Q: What surface does this minibinder cover on its target, a DUF3806 domain-containing protein from Nocardia?

The target sequence is MGEDRPYSEFELRRLAKQQVSPEFRAWLDREVDDLARLLHVVPRLAELDDPWTVDGLAAIEDAALVRFPNPGETVTDDEMAYLALCARGIGHTYLRAMGVGKWVWVQILDGNPIGAALEFPGIGVYVDPEESIRRVIFGREPATLARELHTLITWDTPVCP

The starting binder is MTYKEEKEKQLKKLRNLLKDPEVQKDPQAVKTIKRLIELLEASPDDKFGADFPFIYVKNYKLN

Modelled complex:
Amino acid sequence: MGEDRPYSEFELRRLAKQQVSPEFRAWLDREVDDLARLLHVVPRLAELDDPWTVDGLAAIEDAALVRFPNPGETVTDDEMAYLALCARGIGHTYLRAMGVGKWVWVQILDGNPIGAALEFPGIGVYVDPEESIRRVIFGREPATLARELHTLITWDTPVCP
Amino acid sequence: MTYKEEKEKQLKKLRNLLKDPEVQKDPQAVKTIKRLIELLEASPDDKFGADFPFIYVKNYKLN
Repeated sequence: MGEDRPYSEFELRRLAKQQVSPEFRAWLDREVDDLARLLHVVPRLAELDDPWTVDGLAAIEDAALVRFPNPGETVTDDEMAYLALCARGIGHTYLRAMGVGKWVWVQILDGNPIGAALEFPGIGVYVDPEESIRRVIFGREPATLARELHTLITWDTPVCP
Repeated sequence: MTYKEEKEKQLKKLRNLLKDPEVQKDPQAVKTIKRLIELLEASPDDKFGADFPFIYVKNYKLN
């Protein structure tokens, strides 16, 4: 456990190398196939004229809540794969709604594997759609993904009643 | 831990991070941390932070 601190110059250079890694390229190259697989496992998403919208986020949320009625500490390989498909759909939708941004290959928490996250110009946080879908299934609050997207869209707008 | 206790814990972390001299030299980090504090302060005490897309401040190592 380390204390919170800025990345070193070495860590920044490592981050830059991760963005051109073969692992990240392979992950990016699977997008079309994985989005098609998501449409297969979330039938309500497949019924939409345009799946990659706020209505699609609701469909993904609803499917995940049904799939994980009592999420536990341990996740099977099949459960991990399902959540990873949800994350691709969520991230694809956020990128389309924002009109800017990109996937990045990062290790967000020490001890966790490197994975895909979103980066947006002018927004100083990574958005991790796998964490977003975990918040859906554990928090079980309505419209979690739509509210997260709204926060990103309104990032520079002060929070007021 | 209650939602309120978790919220206060996260607010304490962000406020402490904002005091760090290296953070203060980075205007984008200051803006980001201030925004996260604003969002978290606006979150209800009785709901887990479903609306809060943080805690992954870019280019910072977090514990």

A: It covers the target's N-terminal loop, an exposed strand and neighboring helices. A binder helix lies against target W155, a short strand pairs with target Y126, and the tail follows target D4 to Y7. Every structure and binding effect described here is predicted by computation rather than measured.

Q: What does D20→N/D51→F do to the starting binder?

A: Predicted affinity increases greatly. Binder position 51 trades a salt bridge with target R147 for ring packing against it, while position 20 loses a marginal contact with target D4. Aromatic rings suit arginine's flat side chain, though neither mutation is isolated. This becomes the parent sequence, the base for further mutations.

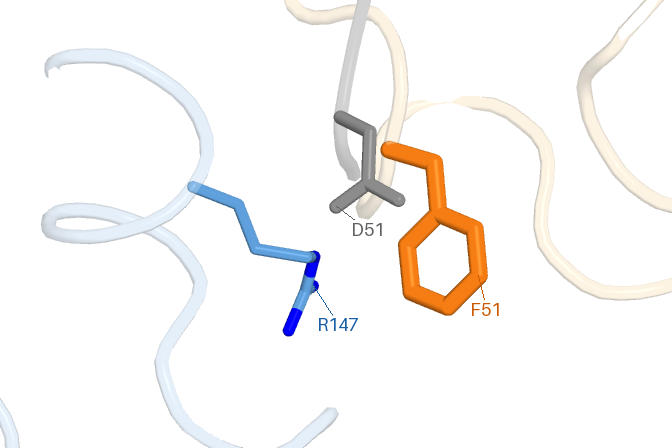
D51→F beside target R147, with the old side chain gray, the new one orange and target residues blue. Dashes in these pictures mark polar contacts in a single prediction; only those that persist from model to model count as bonds in the text.

Q: And N63→Q, at the binder's tip?

A: Predicted binding is essentially unchanged. Glutamine rests against target G2 and E3 instead of hydrogen bonding to E3, and the backbone bond to target D4 survives. The parent sequence keeps N63.

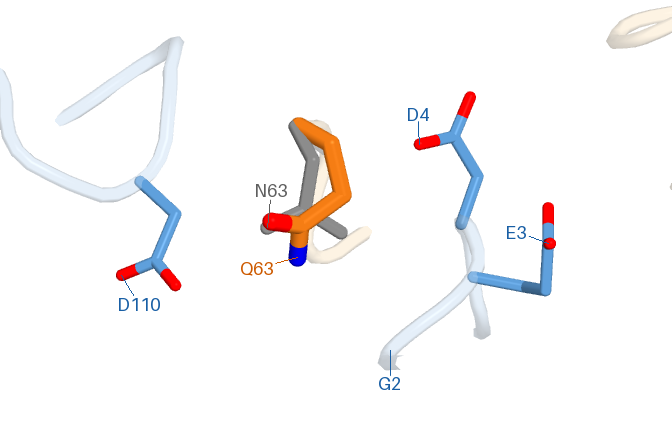
N63→Q near target G2, E3, D4 and D110.

Q: How about P53→D/N59→V?

A: This design is predicted to bind far more weakly, and the binder shifts. Position 53 loses its packing against target R135 and E148, and position 59 its backbone pairing with target Y7 and contact with L12. Either loss could be responsible, and neither mutation is kept.

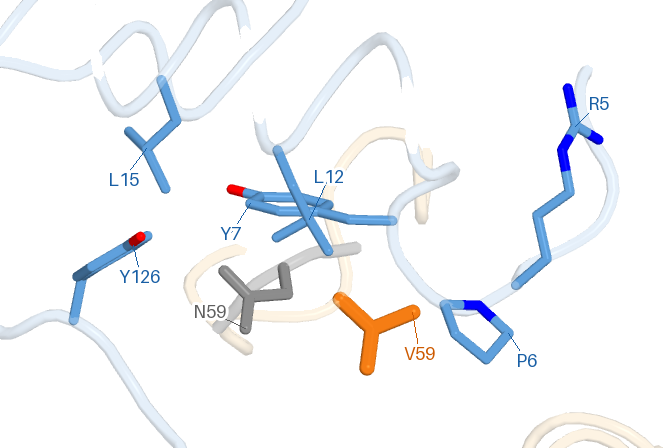
N59→V near target Y7, L12 and L15.

Q: What happens with K58→L/K61→E?

A: The modelled interface deteriorates sharply, so both lysines stay. Binder K58 lies along target G124 to Y126, while K61 pairs with target R5's backbone and forms a salt bridge with D110. In the shifted complex, L58 only grazes the target and E61 sits against target E119. Reversing a charge near acidic residues may contribute.

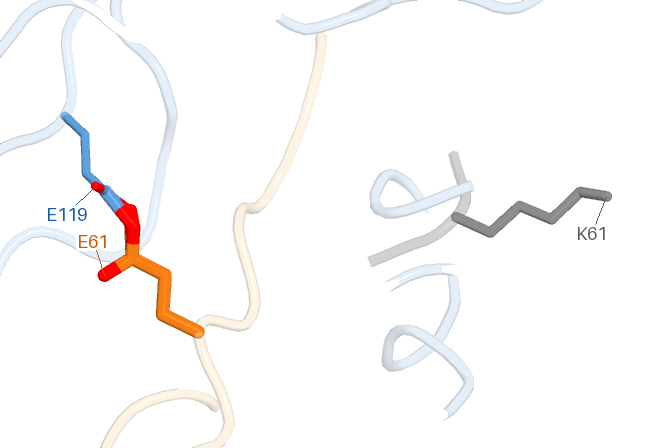
K61→E beside target E119, with the old binder laid onto the new pose.

Q: What about R35→Q/Y60→D?

A: Predicted binding is greatly reduced, and the pair is dropped. In the parent sequence, R35 hydrogen bonds to the target backbone at T154, W155 and T157, and Y60 leans on target R5 and P6. The variant cannot be placed reliably, so its contacts are unknown.

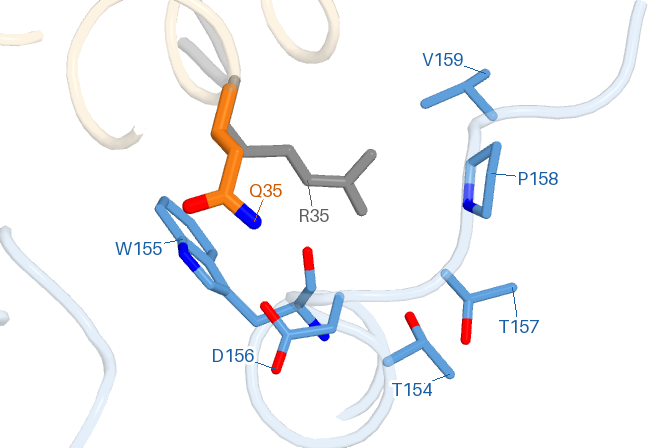
R35→Q near target T154 to V159, with the variant laid onto the earlier design's pose.

Q: And R35→Q/L39→H?

A: This too is expected to hurt badly and is discarded. Both new residues hydrogen bond to target W155, but Q35 loses the bonds to target T154 and T157, and H39 loses leucine's contact with target T151. The shorter, neutral glutamine may replace arginine poorly, although histidine could share the blame.

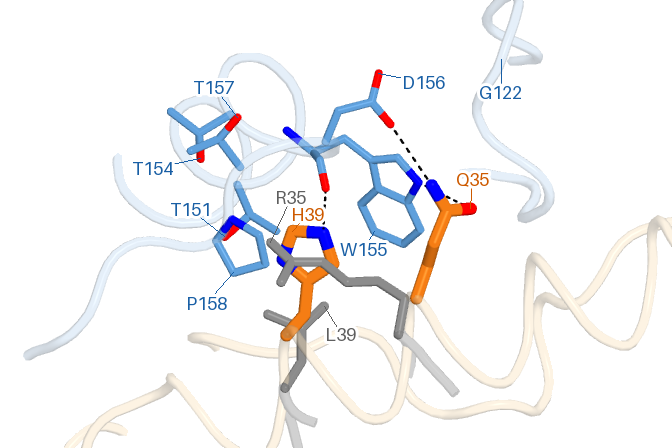
R35→Q/L39→H near target T151, T154, W155 and D156.

Q: How does Q28→L/I55→F fare?

A: It is predicted to bind more tightly, and both mutations enter the parent sequence. Neither old residue holds a steady target contact. Now L28 meets target G124, and F55 fills a largely hydrophobic patch formed by target V125, V127, E148, T151, L152 and W155. Added nonpolar contact at either position could explain the gain.

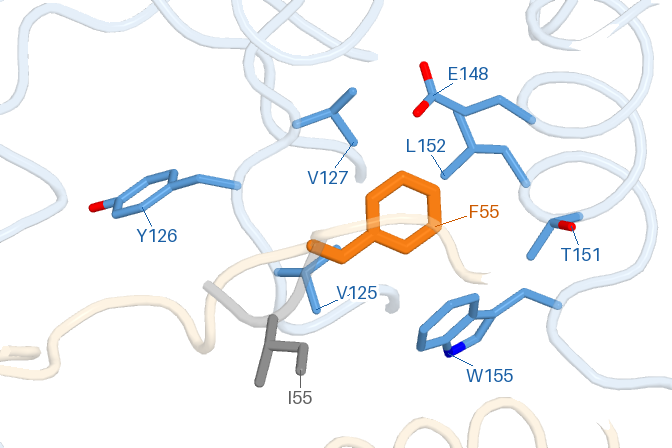
I55→F among target V125, V127, L152 and W155.

Q: What does R35→K do?

A: Predicted affinity holds about level, and R35 stays. Lysine still lies against target W155 and bonds to the backbone there and at T157, suggesting that another long, positive side chain can do the job.

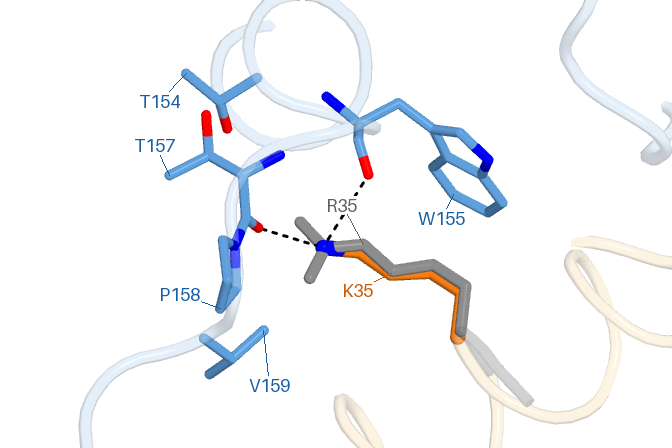
R35→K near target T154, W155 and T157.

Q: And R35→F/G49→T?

A: Predicted affinity decreases, so neither is adopted. F35 touches target W155, but its ring cannot supply arginine's hydrogen bonds. T49 also loses glycine's backbone bond to target R135, leaving the cause uncertain.

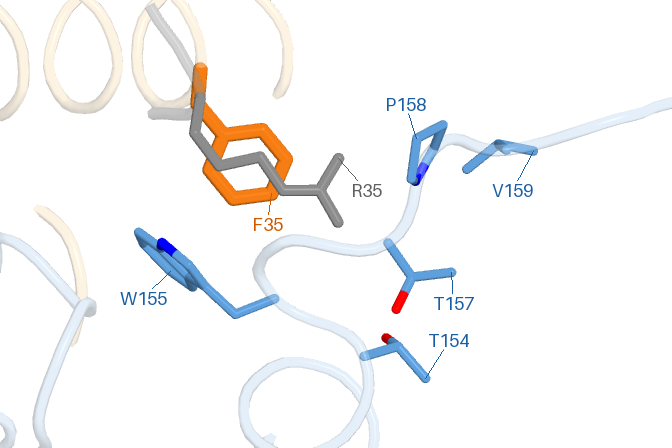
R35→F near target T154, W155 and T157.

Q: What comes of F54→A?

A: The modelled interface improves, and A54 joins the parent sequence. Phenylalanine rests against target R135. Alanine keeps that contact, adds target E131 and S132, and hydrogen bonds through its backbone to target D128 and E148. A smaller side chain probably lets the main chain settle closer.

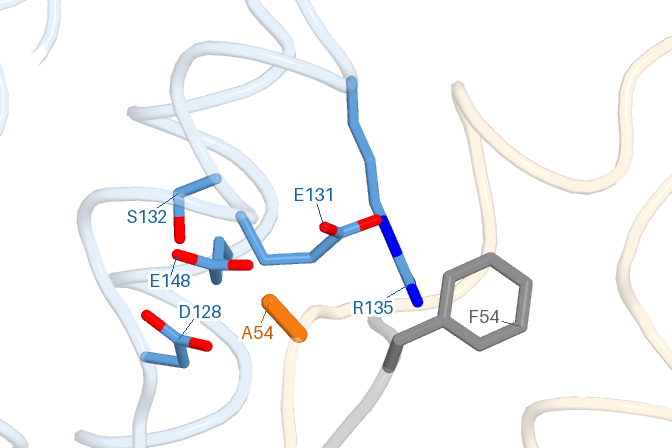
F54→A among target D128, E131, S132, R135 and E148.

Q: What about L17→A?

A: Predicted binding is reduced, so L17 remains. Leucine sits against target D4, which alanine scarcely reaches, and binder L62 loses its backbone bond to target D110. Leucine's bulk may help hold the target's N-terminal loop against the binder's tail.

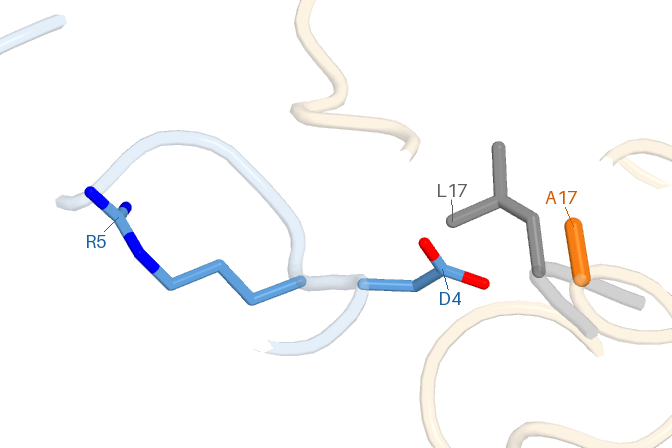
L17→A beside target D4 and R5.

Q: And F55→I?

A: Predicted binding is about the same, and F55 is retained. Isoleucine still reaches target V125, L152 and W155, so with A54 present the ring's wider coverage seems dispensable.

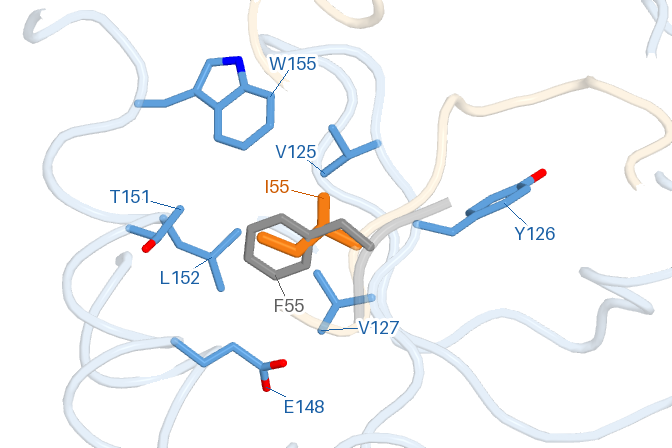
F55→I among target V125, V127, L152 and W155.

Q: How does L36→Y/K58→T turn out?

A: The design is predicted to bind more weakly and is set aside. Y36 loses leucine's contact with target V125. T58 keeps the backbone pairing with target G124 but lacks lysine's salt bridge to target E119. The two effects cannot be separated here.

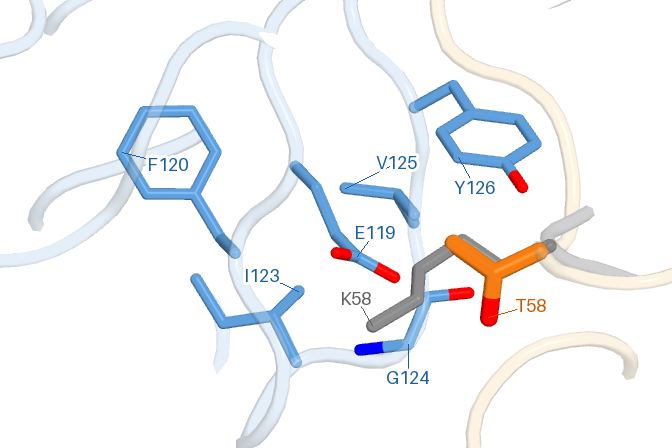
K58→T near target E119, G124, V125 and Y126.

Q: What does K61→L change?

A: Predicted affinity hardly moves, and K61 stays. Leucine gives up the salt bridge to target D110 but preserves backbone pairing with target R5 and packing against R5 and Y7. Positive charge therefore appears optional here.

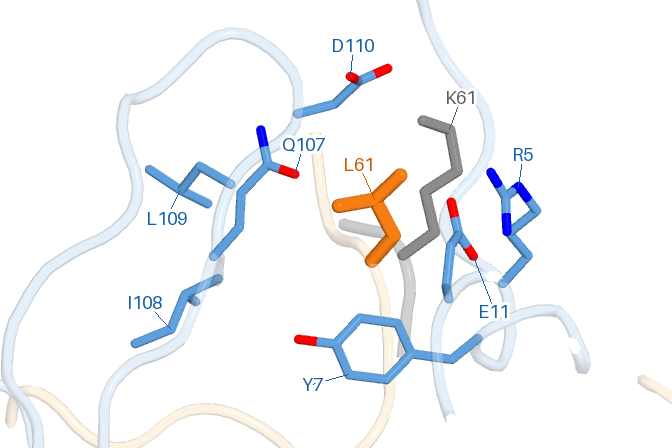
K61→L near target R5, Y7, Q107 and D110.

Q: And A54→N/K58→S?

A: The pair is expected to make little difference and is not carried forward. N54 hydrogen bonds to target D128, S132 and E148, much the same neighbors as alanine's. S58 loses the salt bridge to target E119 but still pairs with target G124. That bridge seems dispensable, unless N54 compensates.

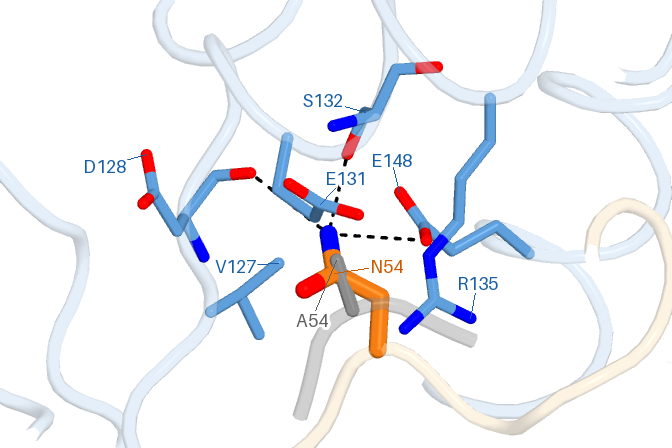
A54→N among target D128, S132, R135 and E148.

Q: What about F55→V?

A: Predicted binding is effectively unchanged, leaving the parent sequence as it is. Of phenylalanine's partners, valine keeps only target V125 and V127, so modest hydrophobic contact apparently suffices.

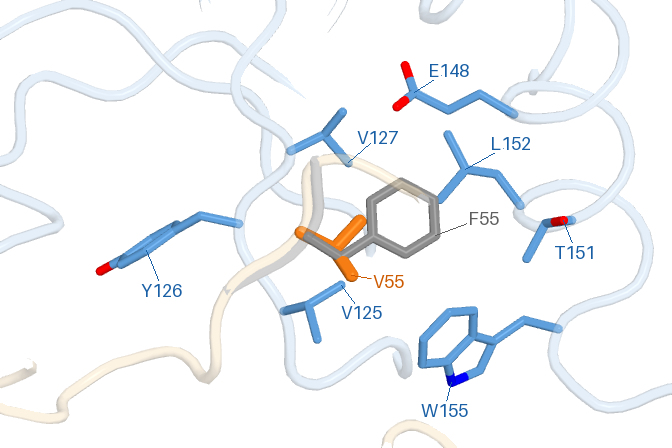
F55→V near target V125, V127 and W155.

Q: Which design comes out best overall?

A: The one carrying D20→N/Q28→L/D51→F/F54→A/I55→F, which is predicted to bind far more tightly than the start, with a confidently modelled interface.

Its sequence is MTYKEEKEKQLKKLRNLLKNPEVQKDPLAVKTIKRLIELLEASPDDKFGAFFPAFYVKNYKLN

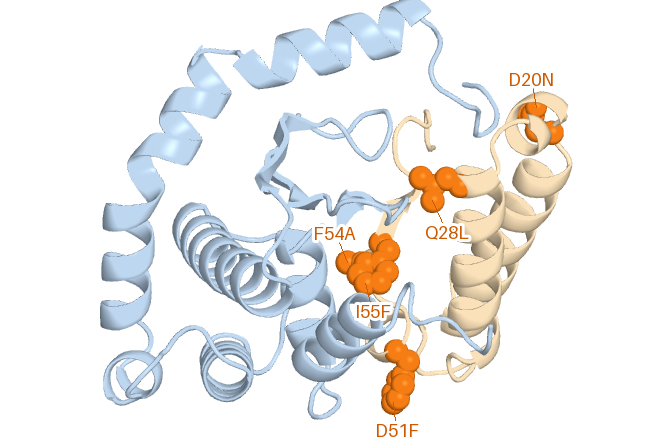
The whole final complex, with the target pale blue, the binder pale orange and side chains that differ from the start as orange spheres.

Q: So what does this target want from a binder?

A: The predictions favor backbone pairing, with binder positions 54, 56 and 58 along target G124 to D128, and positions 59 and 61 against target Y7 and R5. Alanine in place of phenylalanine at binder position 54 is the one isolated gain, and asparagine there appears tolerable.

They also favor a long, positive side chain at binder position 35 for the backbone around target W155, and leucine at binder position 17 against target D4. Binder position 55 faces a hydrophobic patch and accepts phenylalanine, isoleucine or valine. Binder F51 against target R147 and binder L28 against target G124 both belong to improved designs, though each arrives with another mutation.

In the binder, the predictions argue against a bulky ring at 54 and against trimming L17 to alanine. With less certainty, because the mutations come in pairs, they discourage glutamine or phenylalanine at 35, acidic residues at 53, 60 or 61, polar rings in place of L36 or L39, and changes that break the tail's backbone pairing.